# Nanobody substitutions against an actinomycete immunity protein

A histidine sits among tryptophans and acidic side chains on the β-strands of the target, immunity protein 53 of a polymorphic toxin system from Actinomycetes. The binder is a 125-residue nanobody directed at this surface.

Target sequence: MIRFDLAEFAAAVHRCAPRWERAGIRWTLTFGPEYDKPAAWVDCETGDSTGHLIVWTSGEAELDTADLTTGIVHPTHYDLTGPQELHTCLDELTNRLTGTV

Starting nanobody sequence: QVQLQESGGGLVQAGGSLRLSCAASGHTSIIYAMGWFRQAPGKEREFVGAINVRIGITSYADSVKDRFTISRDNAKNTVYLEMNNLKPEDTAVYYCAAGLAGPLRDRRGRGVDYWGQGTQVTVSS

Structure prediction before any mutation:
Amino acid sequence: MIRFDLAEFAAAVHRCAPRWERAGIRWTLTFGPEYDKPAAWVDCETGDSTGHLIVWTSGEAELDTADLTTGIVHPTHYDLTGPQELHTCLDELTNRLTGTV
Amino acid sequence: QVQLQESGGGLVQAGGSLRLSCAASGHTSIIYAMGWFRQAPGKEREFVGAINVRIGITSYADSVKDRFTISRDNAKNTVYLEMNNLKPEDTAVYYCAAGLAGPLRDRRGRGVDYWGQGTQVTVSS
């Protein structure tokens, strides 16, 4: 099993943060406890939607977004093979929160 | 570390109602979703329903969605499964589940990070 580097996830989140902040998106980055399944995640909020993107050291990732006005949720699973694919996950998260298709 | 403790199981007549509880303790702030699975004798464990504990959105298996309701008391870190109009085929061990990622339905145990010990529900005909 290839261990995915959670520091690379954190770096990618911080590269997205200025765009999120300009769009009025609140965000919080969290690292999970080391004694549980190693993971990190970012939570994003607008007035109308939320996003939750978690990445495990296995390379698995889960994106879960919700439209709070309709109650519609949209889960997406990723199997990441390297940090370059974080662009895809984070762009999708950002697009769902800003209403961009 | 998170621990889950179920309660409320028992014997009930068909058509009756039962309420299960699952109390979470430990590092509960990391939990994103909680829910319920069940396993009948000789069958695979199956999804019953889940709630996003941060925003309150629920989802259910088709077989229960008009009869079962999941709710949460955030102050108590507890989720409930209200089961109404129970049928003999609802007989199973019910397990509380919790995860760090989205809805548990699509992950058949892969993304369940914590399990309870299970509580027996028996519906007599």

Every structure and binding outcome here is computed, and none comes from a measurement. Numbering is sequential along each chain and follows no antibody scheme. All substitutions are in the binder, and each variant is compared with the parent sequence, the best design up to that point.

## 1. Tyr32→Asn

How does Tyr32→Asn in CDR1 affect affinity for the target?

Prediction: Affinity decreases. The tyrosine lies against target His52 and Asp64 and hydrogen-bonds to the aspartate. The variant cannot be placed reliably on the target, but asparagine is probably too short to do both jobs.

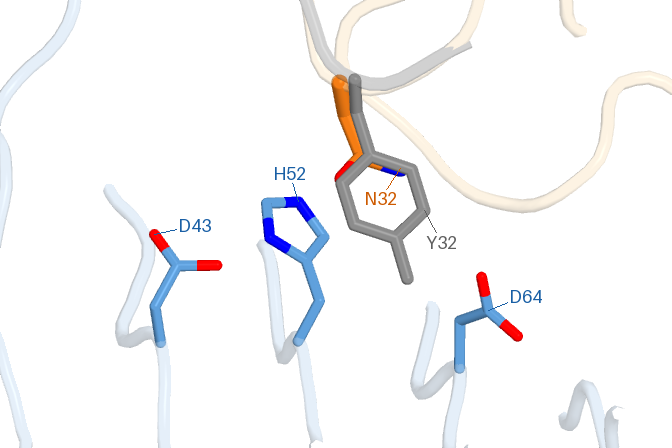
Tyr32→Asn near target Asp43, His52 and Asp64, with the old side chain gray, the new one orange and target residues blue. Dashes in these pictures mark polar contacts in a single prediction; the text follows the consensus of the predictions, so the two can differ.

## 2. Ala101→Ile

In which direction does Ala101→Ile in CDR3 shift affinity?

Prediction: Downward; affinity likely drops. Alanine fits against target Trp56 and Glu62. A branched isoleucine may crowd this spot, although the variant yields no dependable pose to confirm it.

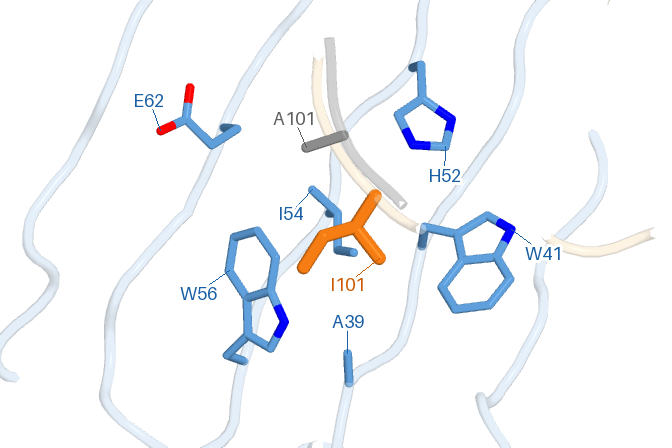
Ala101→Ile laid onto the earlier pose, near target Ile54, Trp56 and Glu62.

## 3. Leu100→Ser/Arg110→Asn

Is Leu100→Ser/Arg110→Asn in CDR3 an improvement or a regression over the parent sequence?

Prediction: A regression. Leu100 rests on target Ile54 and makes a backbone hydrogen bond to His52, while Arg110 only grazes target Glu60, Glu62 and His77. The variant gives up both hydrophobic surface and a positive charge, and its placement is uncertain. Either substitution could be responsible.

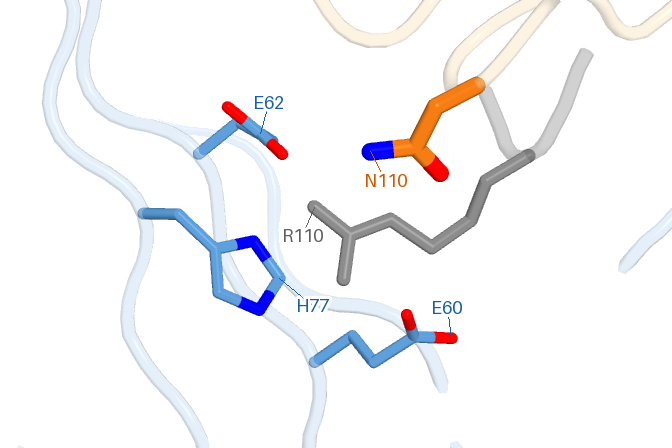
Arg110→Asn laid onto the earlier pose, near target Glu60, Glu62 and His77.

## 4. Leu104→Gly

What effect does Leu104→Gly in CDR3 have on affinity?

Prediction: Affinity increases, and the substitution is carried forward. Leucine has no consistent partner, glycine merely brushes target Glu62 and Pro75, and binder Pro103 loses its contact with Pro75. These contacts do not explain the gain. Glycine may let the loop adopt a less strained shape.

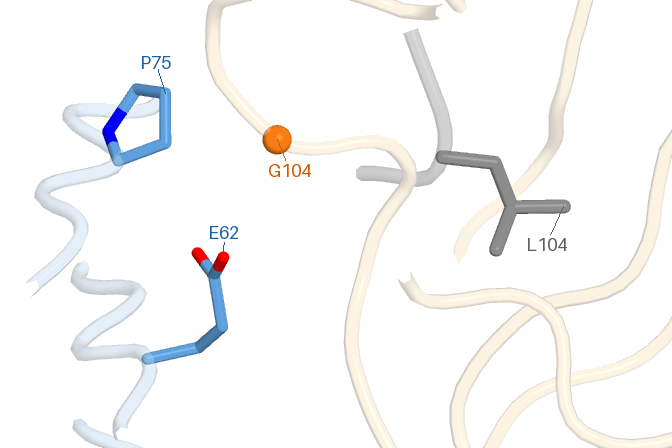
Leu104→Gly near target Glu62 and Pro75, with the old binder laid onto the new pose.

## 5. Ile55→Leu/Gly102→Ala

Which way does Ile55→Leu/Gly102→Ala move affinity?

Prediction: Downward; affinity likely falls. In CDR2, Leu55 keeps the isoleucine's contact with target Leu68 and adds Thr50. In CDR3, position 102 skims target Asp64 before and after. The contacts leave the loss unexplained, though altered branching or reduced backbone freedom could contribute.

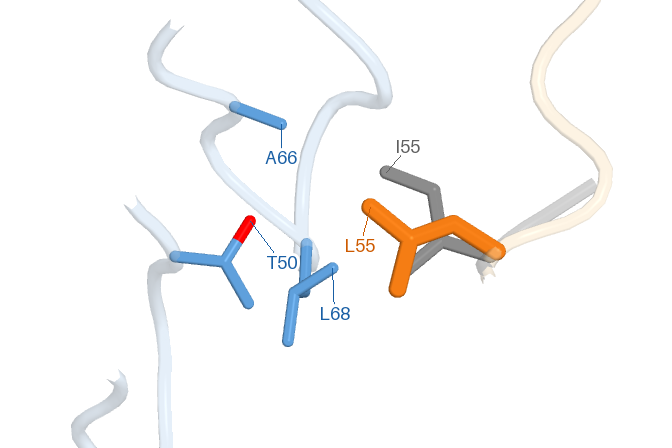
Ile55→Leu beside target Thr50, Ala66 and Leu68.

## 6. Leu100→Phe/Gly111→Tyr

For binding, is Leu100→Phe/Gly111→Tyr in CDR3 an improvement or a regression?

Prediction: An improvement, and this variant becomes the parent sequence. Phe100 keeps the contact with target Trp41 and the backbone bond to His52, while trading Ile54 for Pro33. Where glycine had no stable partner, Tyr111 lies against target Trp56, Glu60 and Glu62 and hydrogen-bonds to Glu60.

Binder Arg110 also gains a salt bridge to target Glu60, binder Ala101 shifts from Glu62 to Ile54 and Trp56, and binder Gln1 loses its backbone bond to target Tyr35. Both new rings plausibly suit the target's tryptophans, but their contributions cannot be separated here.

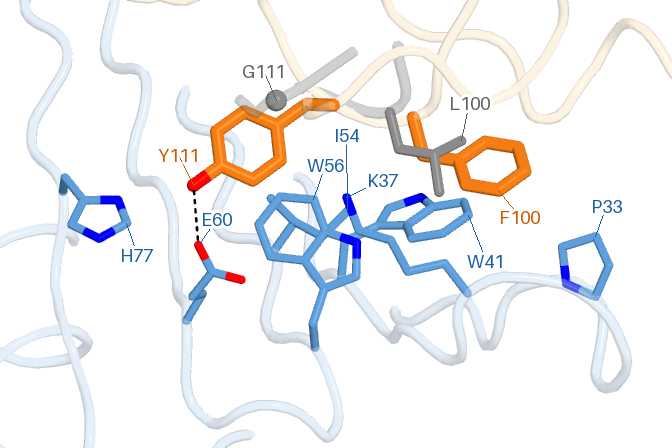
Leu100→Phe/Gly111→Tyr among target Pro33, Trp41, Ile54, Trp56 and Glu60.

## 7. Ile55→Phe/Tyr111→Trp

What does Ile55→Phe/Tyr111→Trp do to affinity?

Prediction: Affinity decreases. Phe55 extends the CDR2 contact from target Leu68 to Thr50 and Ala66, and binder Arg105 gains a hydrogen bond to the backbone of target Pro75. Trp111, however, holds none of the tyrosine's contacts. The larger ring may fit poorly there, though neither substitution is tested alone.

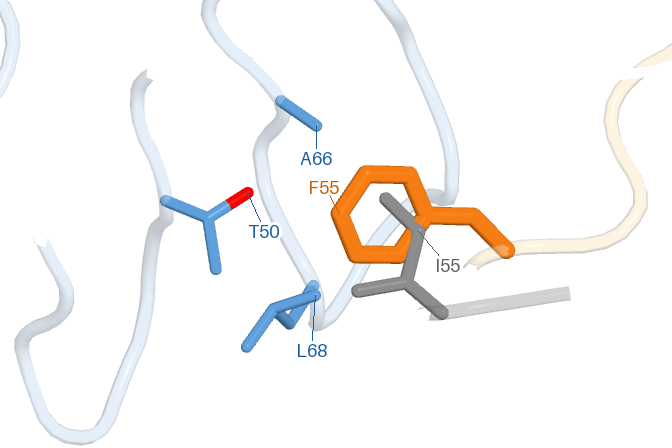
Ile55→Phe beside target Thr50, Ala66 and Leu68.

## 8. Tyr111→Phe

In which direction does Tyr111→Phe shift affinity?

Prediction: Upward; affinity likely rises, and Phe111 joins the parent sequence. The ring stays against target Trp56 and Glu62, leaves Glu60 and meets His77. The tyrosine's hydrogen bond to Glu60 thus seems dispensable, perhaps because it does not repay the cost of stripping water from the hydroxyl.

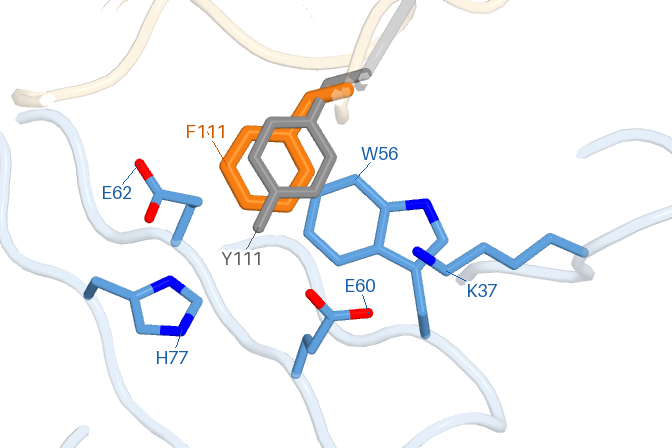
Tyr111→Phe among target Trp56, Glu60, Glu62 and His77.

## 9. Phe100→Ser

Is Phe100→Ser an improvement or a regression over the parent sequence?

Prediction: A large regression. Phenylalanine covers target Pro33 and Trp41 while its backbone bonds to His52. With serine, no reliable binding arrangement emerges. A small polar side chain presumably leaves this hydrophobic patch uncovered.

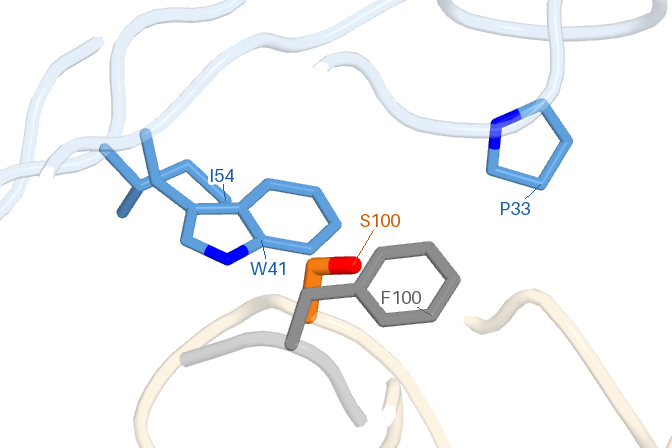
Phe100→Ser near target Pro33, Trp41 and Ile54.

## 10. Tyr32→Asn

How does Tyr32→Asn affect affinity now that CDR3 has changed?

Prediction: Affinity decreases sharply. Asparagine still touches target His52 but loses both the packing and the hydrogen bond with Asp64. Binder Phe111 picks up a contact with target Glu60, yet the remodelled CDR3 apparently cannot compensate.

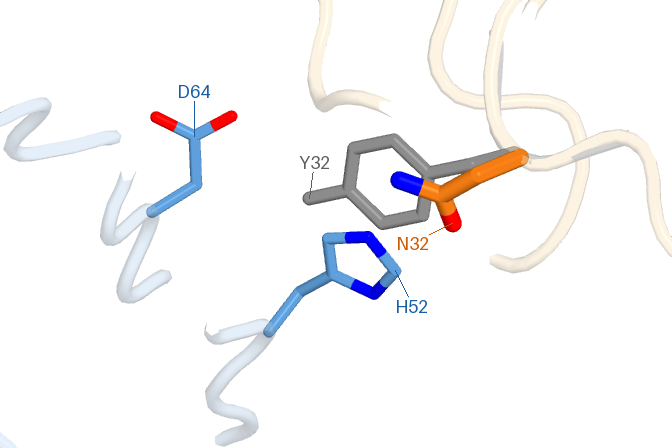
Tyr32→Asn beside target His52 and Asp64.

## 11. Arg110→Leu

Which way does Arg110→Leu move affinity?

Prediction: Downward; affinity likely drops steeply. Arginine now forms a salt bridge with target Glu60 and a hydrogen bond with His77. Leucine can make neither and finds no lasting contact, while binder Ala101 slips off target Ile54. This acidic part of the site appears to favor a long, positive side chain.

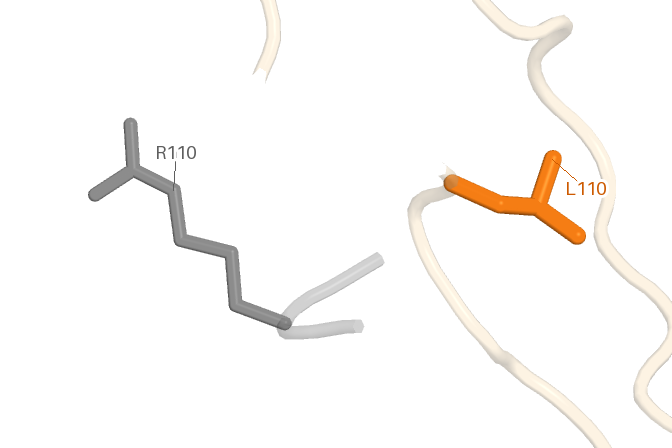
Arg110→Leu with the old binder laid onto the new pose and no target residue close enough to draw.

## 12. Arg110→Gln/Phe111→Asn

For binding, is Arg110→Gln/Phe111→Asn an improvement or a regression?

Prediction: A large regression. Gln110 gives up the bonds to target Glu60 and His77 and only brushes Lys37. Asn111 keeps contact with target Trp56 and hydrogen-bonds to Glu62 but leaves His77. Binder Tyr32 also loses its bond to target Asp64. Together, two neutral amides seem a poor replacement for a charge and a ring.

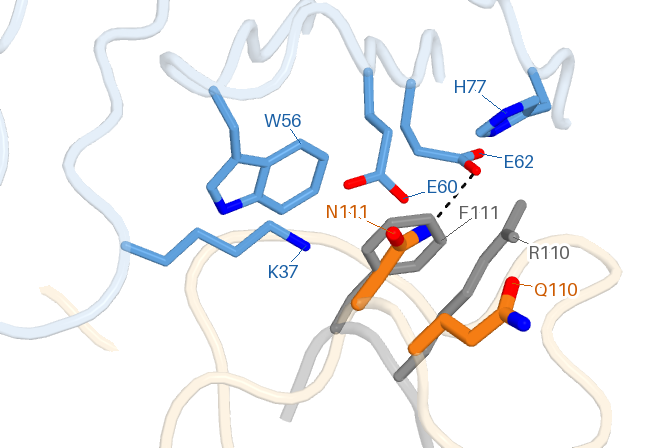
Arg110→Gln/Phe111→Asn among target Lys37, Trp56, Glu60, Glu62 and His77.

## 13. Phe100→Ile

What effect does Phe100→Ile have on affinity?

Prediction: Affinity decreases greatly. Isoleucine retains target Trp41 and the backbone bond to His52 but touches Ile54 in place of Pro33, much as leucine did. Hydrophobicity alone therefore looks insufficient. A flat ring probably matches the proline and tryptophan better than a branched chain does.

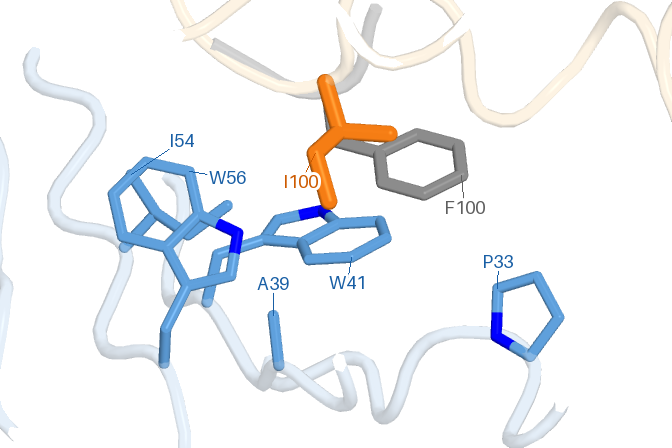
Phe100→Ile near target Pro33, Trp41 and Ile54.

## 14. Arg54→Ile/Gly104→Lys

In which direction does Arg54→Ile/Gly104→Lys shift affinity?

Prediction: Downward; affinity likely falls a long way. In CDR2, Ile54 loses the arginine's salt bridge to target Asp43 and finds no other partner. Lys104 forms a salt bridge with target Glu62, which glycine only skimmed, while binder Tyr32 loses its bond to target Asp64. The lost charge pair, the lost glycine flexibility or both may outweigh the new bridge.

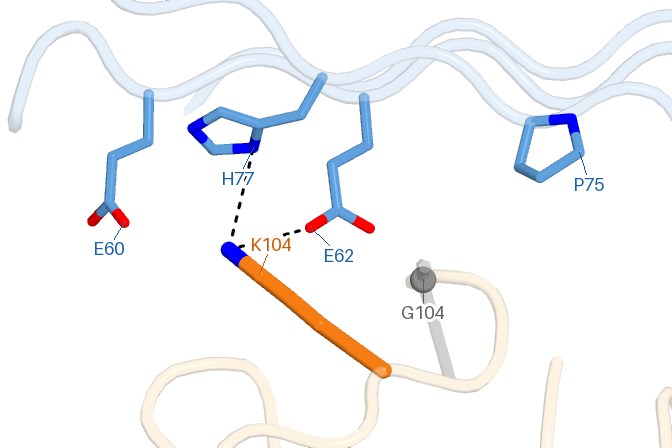
Gly104→Lys near target Glu60, Glu62, Pro75 and His77.

## 15. Tyr32→Leu/Phe100→Trp

Is Tyr32→Leu/Phe100→Trp an improvement or a regression over the parent sequence?

Prediction: A large regression. Both original residues engage target His52, and the variant has no trustworthy pose. Leucine cannot supply the tyrosine's hydrogen bond to target Asp64, and tryptophan may be too bulky beside Pro33 and Trp41. The share due to each is unknown.

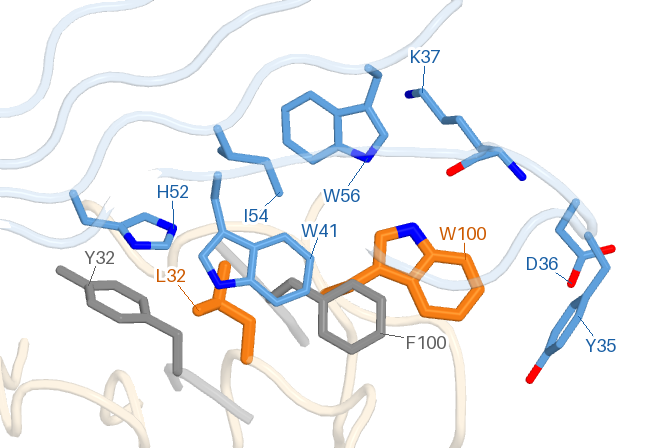
Tyr32→Leu/Phe100→Trp near target Tyr35, Trp41, His52 and Trp56.

## 16. Tyr32→Arg

What does Tyr32→Arg do to affinity?

Prediction: Affinity decreases sharply. Arginine lies against target His52, hydrogen-bonds to it and forms a salt bridge with Asp43, while binder Phe111 adds a contact with target Glu60. The link to target Asp64 disappears, however, suggesting that the tyrosine's particular fit matters more than these new polar bonds.

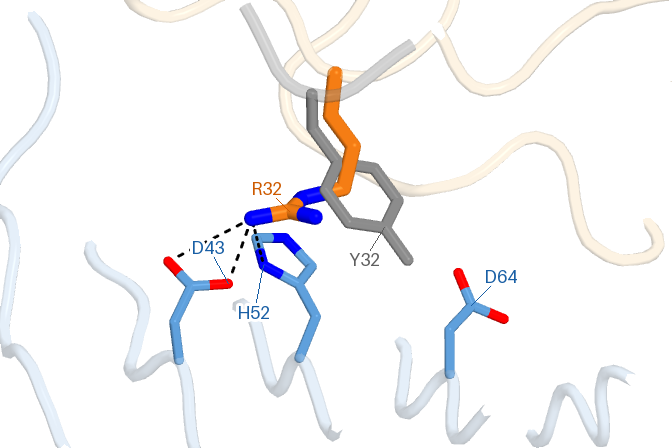
Tyr32→Arg beside target Asp43, His52 and Asp64.

## 17. Tyr32→Val

Which way does Tyr32→Val move affinity?

Prediction: Downward; affinity likely drops steeply. Valine keeps a contact with target His52 but none with Asp64. It lacks the ring, reach and hydroxyl that probably allow tyrosine to engage both.

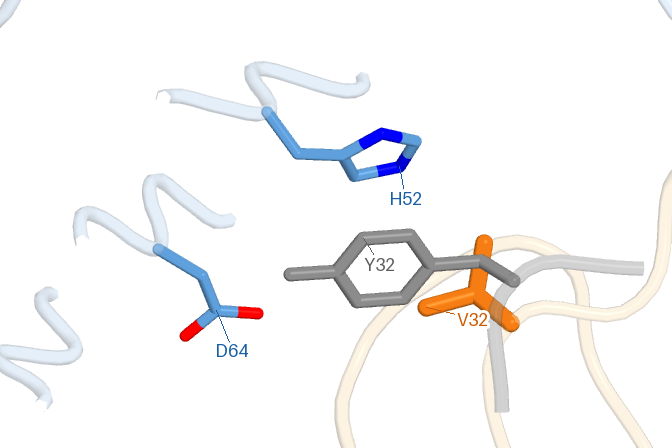
Tyr32→Val beside target His52 and Asp64.

## The resulting design

The best design overall is variant 8, which differs from the start by Leu100→Phe/Leu104→Gly/Gly111→Phe. It is predicted to bind far better than the starting nanobody, and its interface is modelled with confidence.

Final sequence: QVQLQESGGGLVQAGGSLRLSCAASGHTSIIYAMGWFRQAPGKEREFVGAINVRIGITSYADSVKDRFTISRDNAKNTVYLEMNNLKPEDTAVYYCAAGFAGPGRDRRGRFVDYWGQGTQVTVSS

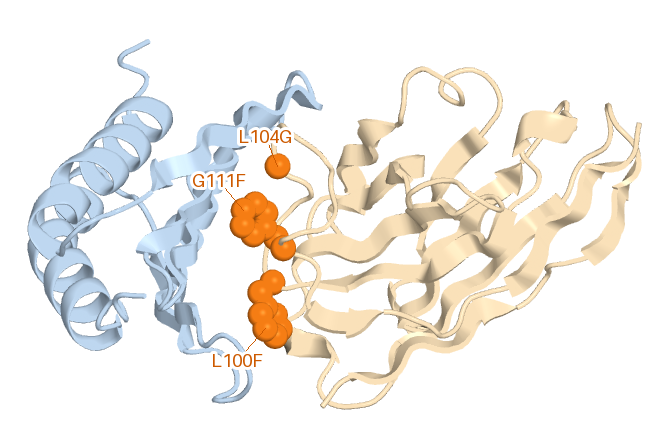
The whole final complex, with the target pale blue, the binder pale orange and side chains that differ from the start as orange spheres.

## What this target wants from a binder

The predictions favor aromatic rings at three binder positions. Tyr32 spans target His52 and Asp64, and every replacement tried fares worse. Phe100 covers target Pro33 and Trp41, and Phe111 lies against target Trp56, Glu62 and His77, where it is preferred to tyrosine.

Around these rings, they favor binder Arg110 opposite target Glu60 and probably Arg54 opposite target Asp43, although Arg54 is changed only as part of a pair. Small residues suit CDR3, with alanine at 101 and glycine at 104. Binder Ile30, Ile55 and Ile57 add hydrophobic contacts, but none is tested alone.

The predictions argue against serine or isoleucine at 100, isoleucine at 101 and removing the charge at 110. Paired substitutions also cast doubt on tryptophan at 100 or 111. Extra contacts alone are a poor guide, since variants that gain a salt bridge while giving up an established interaction can still be predicted to bind much more weakly.